Antibody Fv variants against a bacterial heavy-metal-associated domain

The target is a bacterial heavy-metal-associated domain-containing protein: MTVDIKSKSIMCSGCAQTITKALMGVIGVKSVSVDVPKKTVTVDFDERTTSELVLRTVMIGAGYPPDA

The starting Fv, numbered sequentially along each chain, is: VH: QVQLVQSGPEVKKPGTSMKISCKASGFTSDFPMVQWVRQARGQRLEWIGWIFMKFGVTNYAQKFQERVTITRDMSTSTAYMELSSLRSEDTAVYYCAALLLTLDMEEYWGQGTLVTVSS VL: DIQMTQSPSSLSASVGDRVTITCRASQSISYFLNWYQQKPGRAPKLLIYAASRLQSGVPSRFSGSGSGTDFTLTISSLQPEDFATYYCQQMYYGSPTFGQGTKLEIK

In silico complex, binder last:
Amino acid sequence: MTVDIKSKSIMCSGCAQTITKALMGVIGVKSVSVDVPKKTVTVDFDERTTSELVLRTVMIGAGYPPDA
Amino acid sequence: QVQLVQSGPEVKKPGTSMKISCKASGFTSDFPMVQWVRQARGQRLEWIGWIFMKFGVTNYAQKFQERVTITRDMSTSTAYMELSSLRSEDTAVYYCAALLLTLDMEEYWGQGTLVTVSS
Amino acid sequence: DIQMTQSPSSLSASVGDRVTITCRASQSISYFLNWYQQKPGRAPKLLIYAASRLQSGVPSRFSGSGSGTDFTLTISSLQPEDFATYYCQQMYYGSPTFGQGTKLEIK
Repeated sequence: MTVDIKSKSIMCSGCAQTITKALMGVIGVKSVSVDVPKKTVTVDFDERTTSELVLRTVMIGAGYPPDA
Repeated sequence: QVQLVQSGPEVKKPGTSMKISCKASGFTSDFPMVQWVRQARGQRLEWIGWIFMKFGVTNYAQKFQERVTITRDMSTSTAYMELSSLRSEDTAVYYCAALLLTLDMEEYWGQGTLVTVSS
Repeated sequence: DIQMTQSPSSLSASVGDRVTITCRASQSISYFLNWYQQKPGRAPKLLIYAASRLQSGVPSRFSGSGSGTDFTLTISSLQPEDFATYYCQQMYYGSPTFGQGTKLEIK
């Protein structure tokens, strides 16, 4: 399953590296890509193991709250 | 089965430091986020900071930024919170809480550690 | 910082009553709002996360609703064990701040 999560806090490649590291640590995440100009994180994950709510919570914890 | 056990109560003099441990047991290979919260007598809960246990990434409340350090030891599944330059207003019960980043989003709390700062 | 204001600060109710506690954020927190129960001398217990999701092991008489700035915790039929202080907490932005608490007394 694939989801796009936007966050206006994404400013640079350093942000992308921090977000990728945090999300790849979640059991059930298959891949993470970050489009810095679009401020969008794309996550491919197993919906039987994790959820968008978990992914959004991890982003908040990493300092990148998703847009409302 | 999941349990957080905190270190025992402490009595400290102003200007010193304290360090509380929070040992997790019964966790599977989950990726917990551990937060630290305190509560002075009769007061609301106050968030101090958190740590992603797997990566050691931390975030601190602005109020505590200059005085708090949160660390972990993955070999013992233990988080630590150290607060320096103690004042009487730091007298409180300090809690750790682990949020499991799984579908159920389960959260477990330690028993609390009373820290008394007296002159 | 986001301020969390709870209402009421305290209330008394009887077993079987429906109880409603509200929490208002000073700015939008989407649905990232937790409700905690705390009994005297005990650690807080998470009841509700993401505004409306019931934590495992929490009785179904507890429910949460709301998004944005206004949130509600409801106990549909109050039980003697529900005597406690209830806190909301935002976990969306900045420091995760708590409300001042609502003390629920059972008569």

All structures and binding changes here are predictions from a computational model, and none is measured.

VH p.Leu101Phe + VL p.Phe32Glu + VL p.Tyr49Phe appears strongly detrimental to predicted binding. In the starting design, VH Leu101 in CDR-H3 rests against target Val58, VL Phe32 in CDR-L1 against target Arg56 and Ile60, and framework VL Tyr49 against target Leu53. The variant has no reliable pose, so its contacts are unknown. A charged glutamate beside target Ile60 is a plausible liability, but the three replacements cannot be separated.

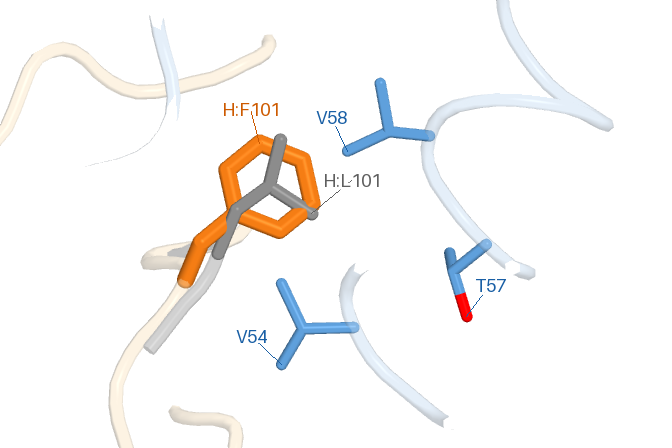
VH p.Leu101Phe is laid onto the starting pose near target Val54, Thr57 and Val58, with the old side chain gray, the new one orange and the target blue. These views use one predicted model apiece and draw its polar contacts as dashes; the text counts only contacts that most of the models share.

For VH p.Leu99Met + VL p.Tyr31Phe, predicted binding to the target is lower. VH 99 only grazes target Thr57 as either residue. VL Tyr31 lies against target Leu53 and hydrogen-bonds to target Arg56, whereas phenylalanine holds no stable contact. The missing hydroxyl is the likelier cause, as it may anchor the ring at the helix.

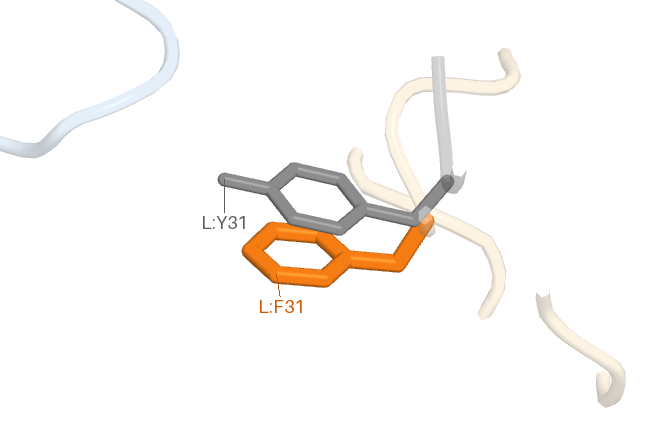
VL p.Tyr31Phe is shown with the old binder laid onto the new pose and no target residue close enough to draw.

Applied to this binder, VH p.Phe31Tyr is predicted to be beneficial for binding. Both rings at this CDR-H1 position only brush target Gly25, so the hydroxyl's own contacts do not explain the gain. It may come from small adjustments elsewhere: VH Phe55 reaches target Met24, VH Leu101 reaches target Val26, and VH Asn59 hydrogen-bonds to the backbone of target Gly61. This variant becomes the best design so far.

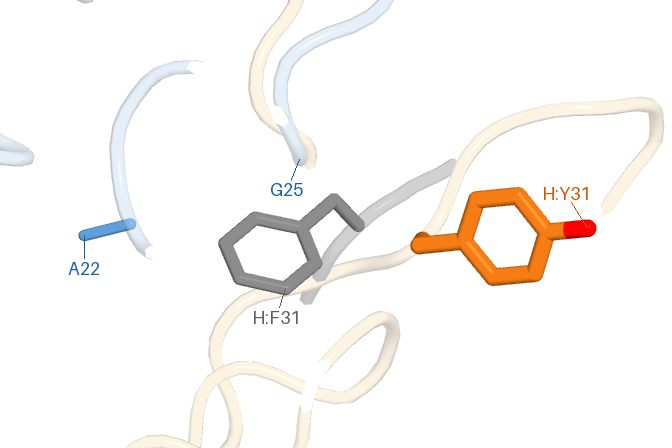
VH p.Phe31Tyr is shown with target Ala22 and Gly25.

For modelled binding, VH p.Met33Glu + VH p.Phe52Val + VH p.Asn59Ile is very harmful. Beforehand, VH Met33 skims target Thr57 and Gly61, VH Phe52 in CDR-H2 covers target Ala22, Val58, Gly61 and Ala62, and VH Asn59 bonds to the Gly61 backbone. No dependable pose emerges. Glutamate brings charge to a largely nonpolar patch, valine has less reach, and isoleucine cannot make a side-chain hydrogen bond; any of these could contribute.

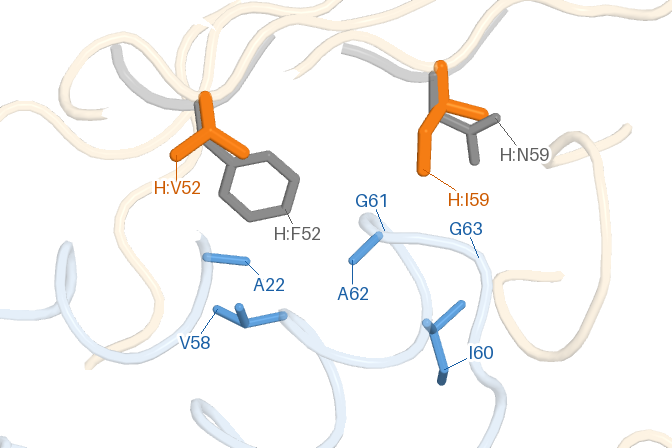
VH p.Asn59Ile and VH p.Phe52Val are laid onto the earlier pose near target Ala22, Val58, Gly61 and Ala62.

Under VH p.Met33Leu + VL p.Tyr31Arg + VL p.Tyr49Phe, the interface is expected to become much weaker. VH 33 keeps its marginal contacts and VL 49 stays on target Leu53, but VL Arg31 loses the tyrosine's hold on target Leu53 and Arg56. The pose shifts, and VH Trp50 stops packing against target Gly61. Losing the tyrosine is again a suspect, perhaps compounded by repulsion between the two arginines.

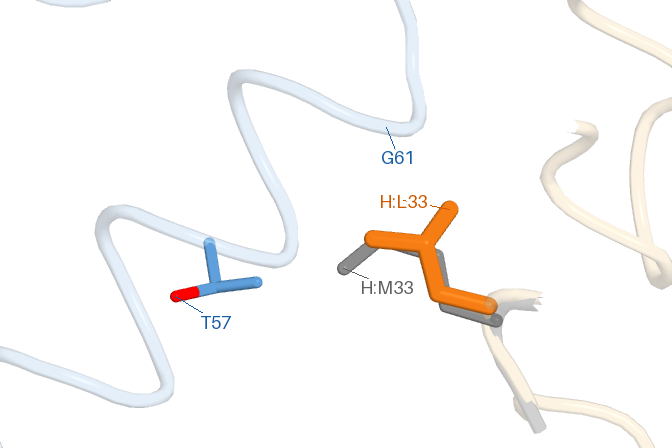
VH p.Met33Leu is shown near target Thr57 and Gly61, with the old binder laid onto the new pose.

VH p.Leu101Trp + VL p.Tyr31Trp + VL p.Ala50Ile appears highly detrimental to predicted binding. VH Trp101 keeps the leucine's contacts with target Val54 and Val58 but loses Val26. VL Ile50 meets target Leu53 as alanine does, while VL Trp31 finds no lasting contact. VL Tyr92 also leaves target Ile60 and Pro65. Three enlarged side chains may be too much for a close fit, though none can be blamed alone.

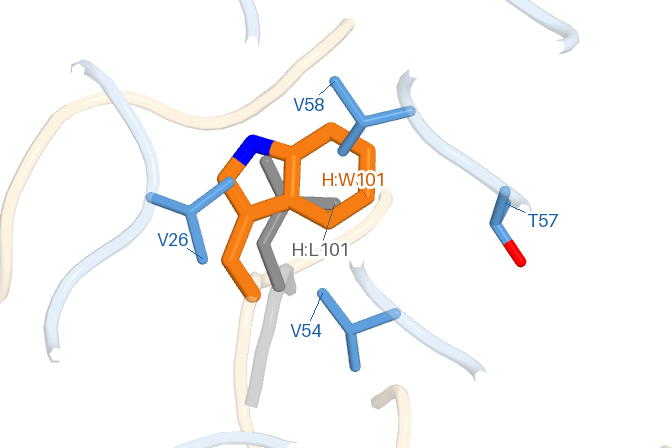
VH p.Leu101Trp is shown with target Val26, Val54, Thr57 and Val58.

For VL p.Tyr92Phe, computed binding to the target is lower. VL Tyr92 in CDR-L3 sits against target Ile60 and Pro65 and hydrogen-bonds to the backbone of Pro66 in the target's terminal loop. Phenylalanine only brushes these residues, and the bond from VL Tyr31 to target Arg56 also disappears. Since only a hydroxyl is removed, a polar link to this backbone seems important.

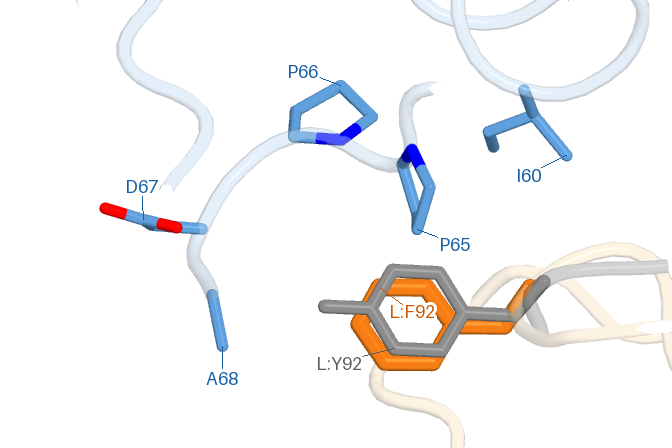
VL p.Tyr92Phe is shown with target Ile60 and the loop from Pro65 to Ala68.

Applied to the best design so far, VL p.Arg53Leu is predicted to be neutral for binding. The CDR-L2 arginine leans on target Leu53, which the shorter leucine hardly reaches. That contact probably contributes little, and the arginine stays.

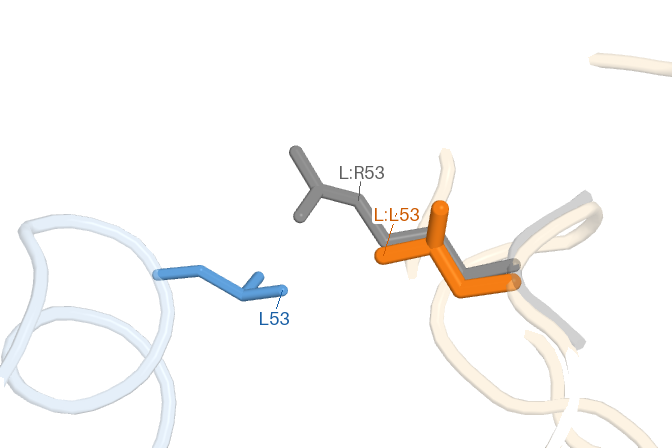
VL p.Arg53Leu is shown with target Leu53.

For predicted binding, VH p.Phe52Leu + VH p.Phe55Pro + VL p.Met91Ala is beneficial. VH Leu52 keeps target Gly61 and Ala62 but gives up Ala22 and Val58. VH Pro55 stays on target Lys21 and trades Met24 and Gly25 for Ala22. VL 91 goes from grazing target Thr57 and Ile60 to grazing only Ile60. Among other shifts, VH Trp50 gains target Ile60 and VH Val57 moves from target Lys21 to Ala62. Smaller side chains and a stiffer CDR-H2 may seat the binder better, but the credit belongs to the set, and all three are carried forward.

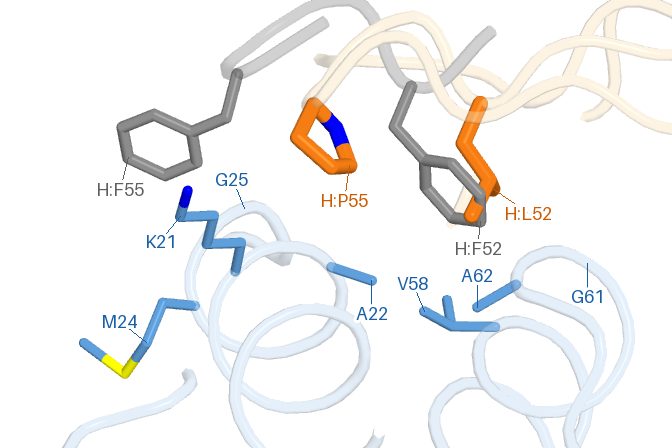
VH p.Phe52Leu and VH p.Phe55Pro are shown with target Lys21, Ala22, Gly25, Val58, Gly61 and Ala62.

Under VL p.Ala50Ile + VL p.Tyr92His, the modelled interface becomes weaker. VL His92 touches target Ala68 but loses the Pro65 packing and the Pro66 backbone bond, perhaps because it is too short. VL Ile50 stays on target Leu53 while VL Tyr31 and VL Arg53 come off it, which suggests crowding. Either change could account for the loss.

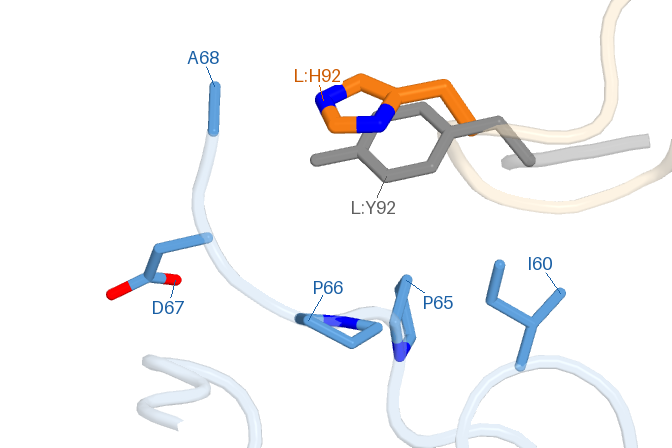
VL p.Tyr92His is shown with target Ile60, Pro65, Pro66 and Ala68.

VL p.Ser30Gly + VL p.Phe32Tyr appears inconsequential for predicted binding. VL 30 remains at the fringe of target Ala68. VL Tyr32 preserves the packing on target Ile60 and adds a hydrogen bond to target Arg56, which may merely replace bonds to water. The pair is not kept.

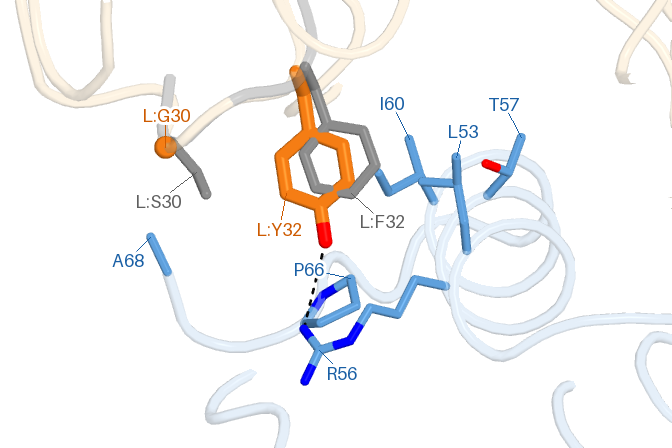
VL p.Phe32Tyr and VL p.Ser30Gly are shown with target Arg56, Ile60 and Ala68.

For VL p.Tyr92Lys, predicted binding to the target is steady. Lysine gives up the packing on target Pro65 but hydrogen-bonds to the backbone of both Pro66 and Asp67. Taken with phenylalanine and histidine, this suggests that a donor able to reach the backbone matters more than a ring. The tyrosine stays.

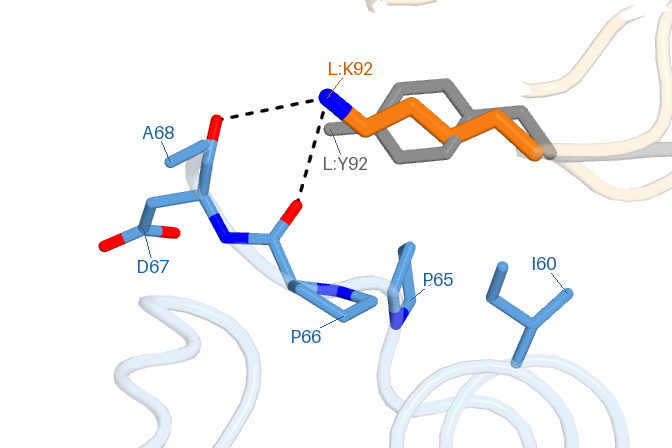
VL p.Tyr92Lys is shown with the target loop from Pro65 to Ala68.

Applied to this binder, VH p.Tyr31Thr + VH p.Leu103Lys + VL p.Tyr49Phe is predicted to be neutral. VH Thr31 settles onto target Gly25, and VL Phe49 keeps target Leu53. VH Leu103 lies along target Thr49, Thr50 and Ser51; lysine keeps Thr50, bonds to the Glu47 backbone and forms a main-chain bond with Thr49. This polar loop seems to accept either chemistry, although opposing effects could cancel. None of the three is retained.

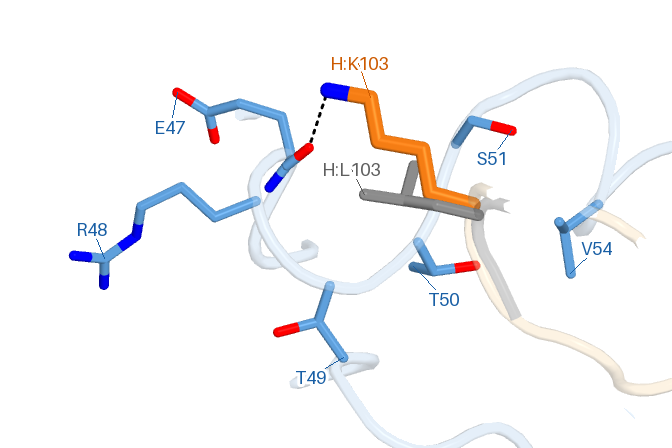
VH p.Leu103Lys is shown with the target loop from Glu47 to Ser51.

For computed binding, VH p.Met33Arg + VH p.Val57Ile is beneficial. VH Arg33 only skims target Thr57, losing methionine's light touch on Gly61. VH Ile57 moves from target Ala62 to Ala22, which VH Pro55 releases. VH Tyr31 now packs against target Gly25 and Val26 and hydrogen-bonds to the Ala22 backbone. The gain may come from this closer fit along the helix, though neither replacement is tested alone. Both enter the best design so far.

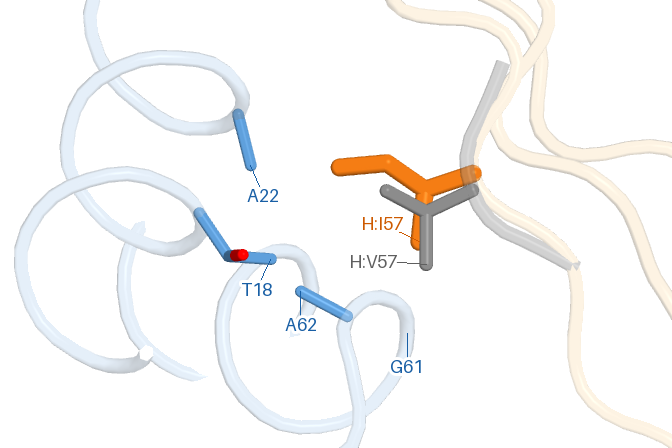
VH p.Val57Ile is shown with target Thr18, Ala22, Gly61 and Ala62.

Under VL p.Phe32His, the interface is predicted to become weaker. Both rings meet target Ile60, so the contacts alone do not explain the loss. The smaller, more polar histidine probably covers isoleucine less well than phenylalanine or tyrosine does. The phenylalanine stays.

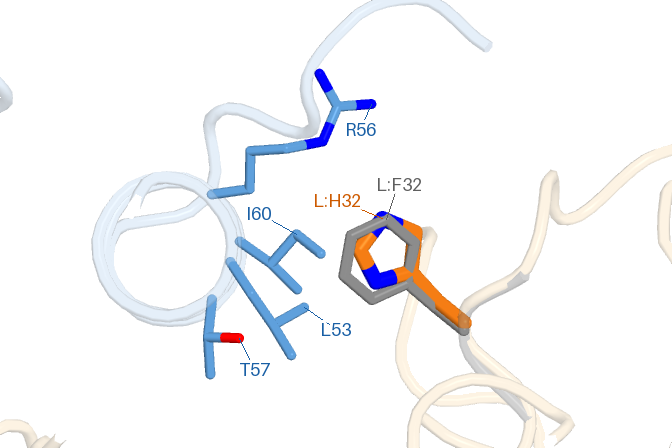
VL p.Phe32His is shown with target Leu53, Arg56, Thr57 and Ile60.

The best design overall carries VH p.Phe31Tyr + VH p.Met33Arg + VH p.Phe52Leu + VH p.Phe55Pro + VH p.Val57Ile + VL p.Met91Ala. It has a confidently modelled interface and is predicted to bind far better than the start.

Its sequence is: VH: QVQLVQSGPEVKKPGTSMKISCKASGFTSDYPRVQWVRQARGQRLEWIGWILMKPGITNYAQKFQERVTITRDMSTSTAYMELSSLRSEDTAVYYCAALLLTLDMEEYWGQGTLVTVSS VL: DIQMTQSPSSLSASVGDRVTITCRASQSISYFLNWYQQKPGRAPKLLIYAASRLQSGVPSRFSGSGSGTDFTLTISSLQPEDFATYYCQQAYYGSPTFGQGTKLEIK

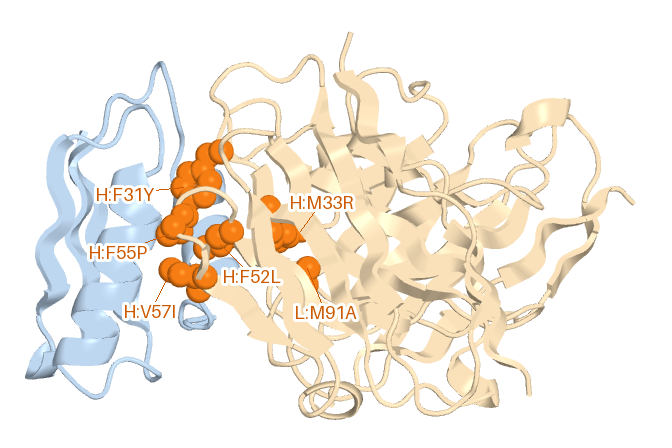
The final complex shows the target in pale blue, the binder in pale orange and the changed side chains as orange spheres.

The predictions favor nonpolar cover over the target helix from Leu53 to Ala62, held by a few hydrogen bonds. VH Trp50, never varied, packs on target Ile60 and Gly61 and bonds to the Gly61 backbone, while VH Leu101 and VH Met105 cover target Val54, Thr57 and Val58. VL 32 suits phenylalanine or tyrosine against target Ile60. VL 31 favors tyrosine, bridging target Leu53 and Arg56, and VL 92 favors a long donor, tyrosine or lysine, for the target Pro66 backbone. Around target Lys21 to Val26 and Ala62, the preferred combination is VH Tyr31 with aliphatic Leu52, Pro55 and Ile57, alongside VH Arg33 and VL Ala91. VL 30, VL 53 and VH 103 look tolerant.

The clearest replacements to avoid are phenylalanine at VL 92 and histidine at VL 32, each predicted to weaken binding on its own. Replacing VL Tyr31, enlarging VH 101 or VL 50, and placing glutamate at VH 33 or VL 32 also look unfavorable, though that evidence comes only from combined replacements.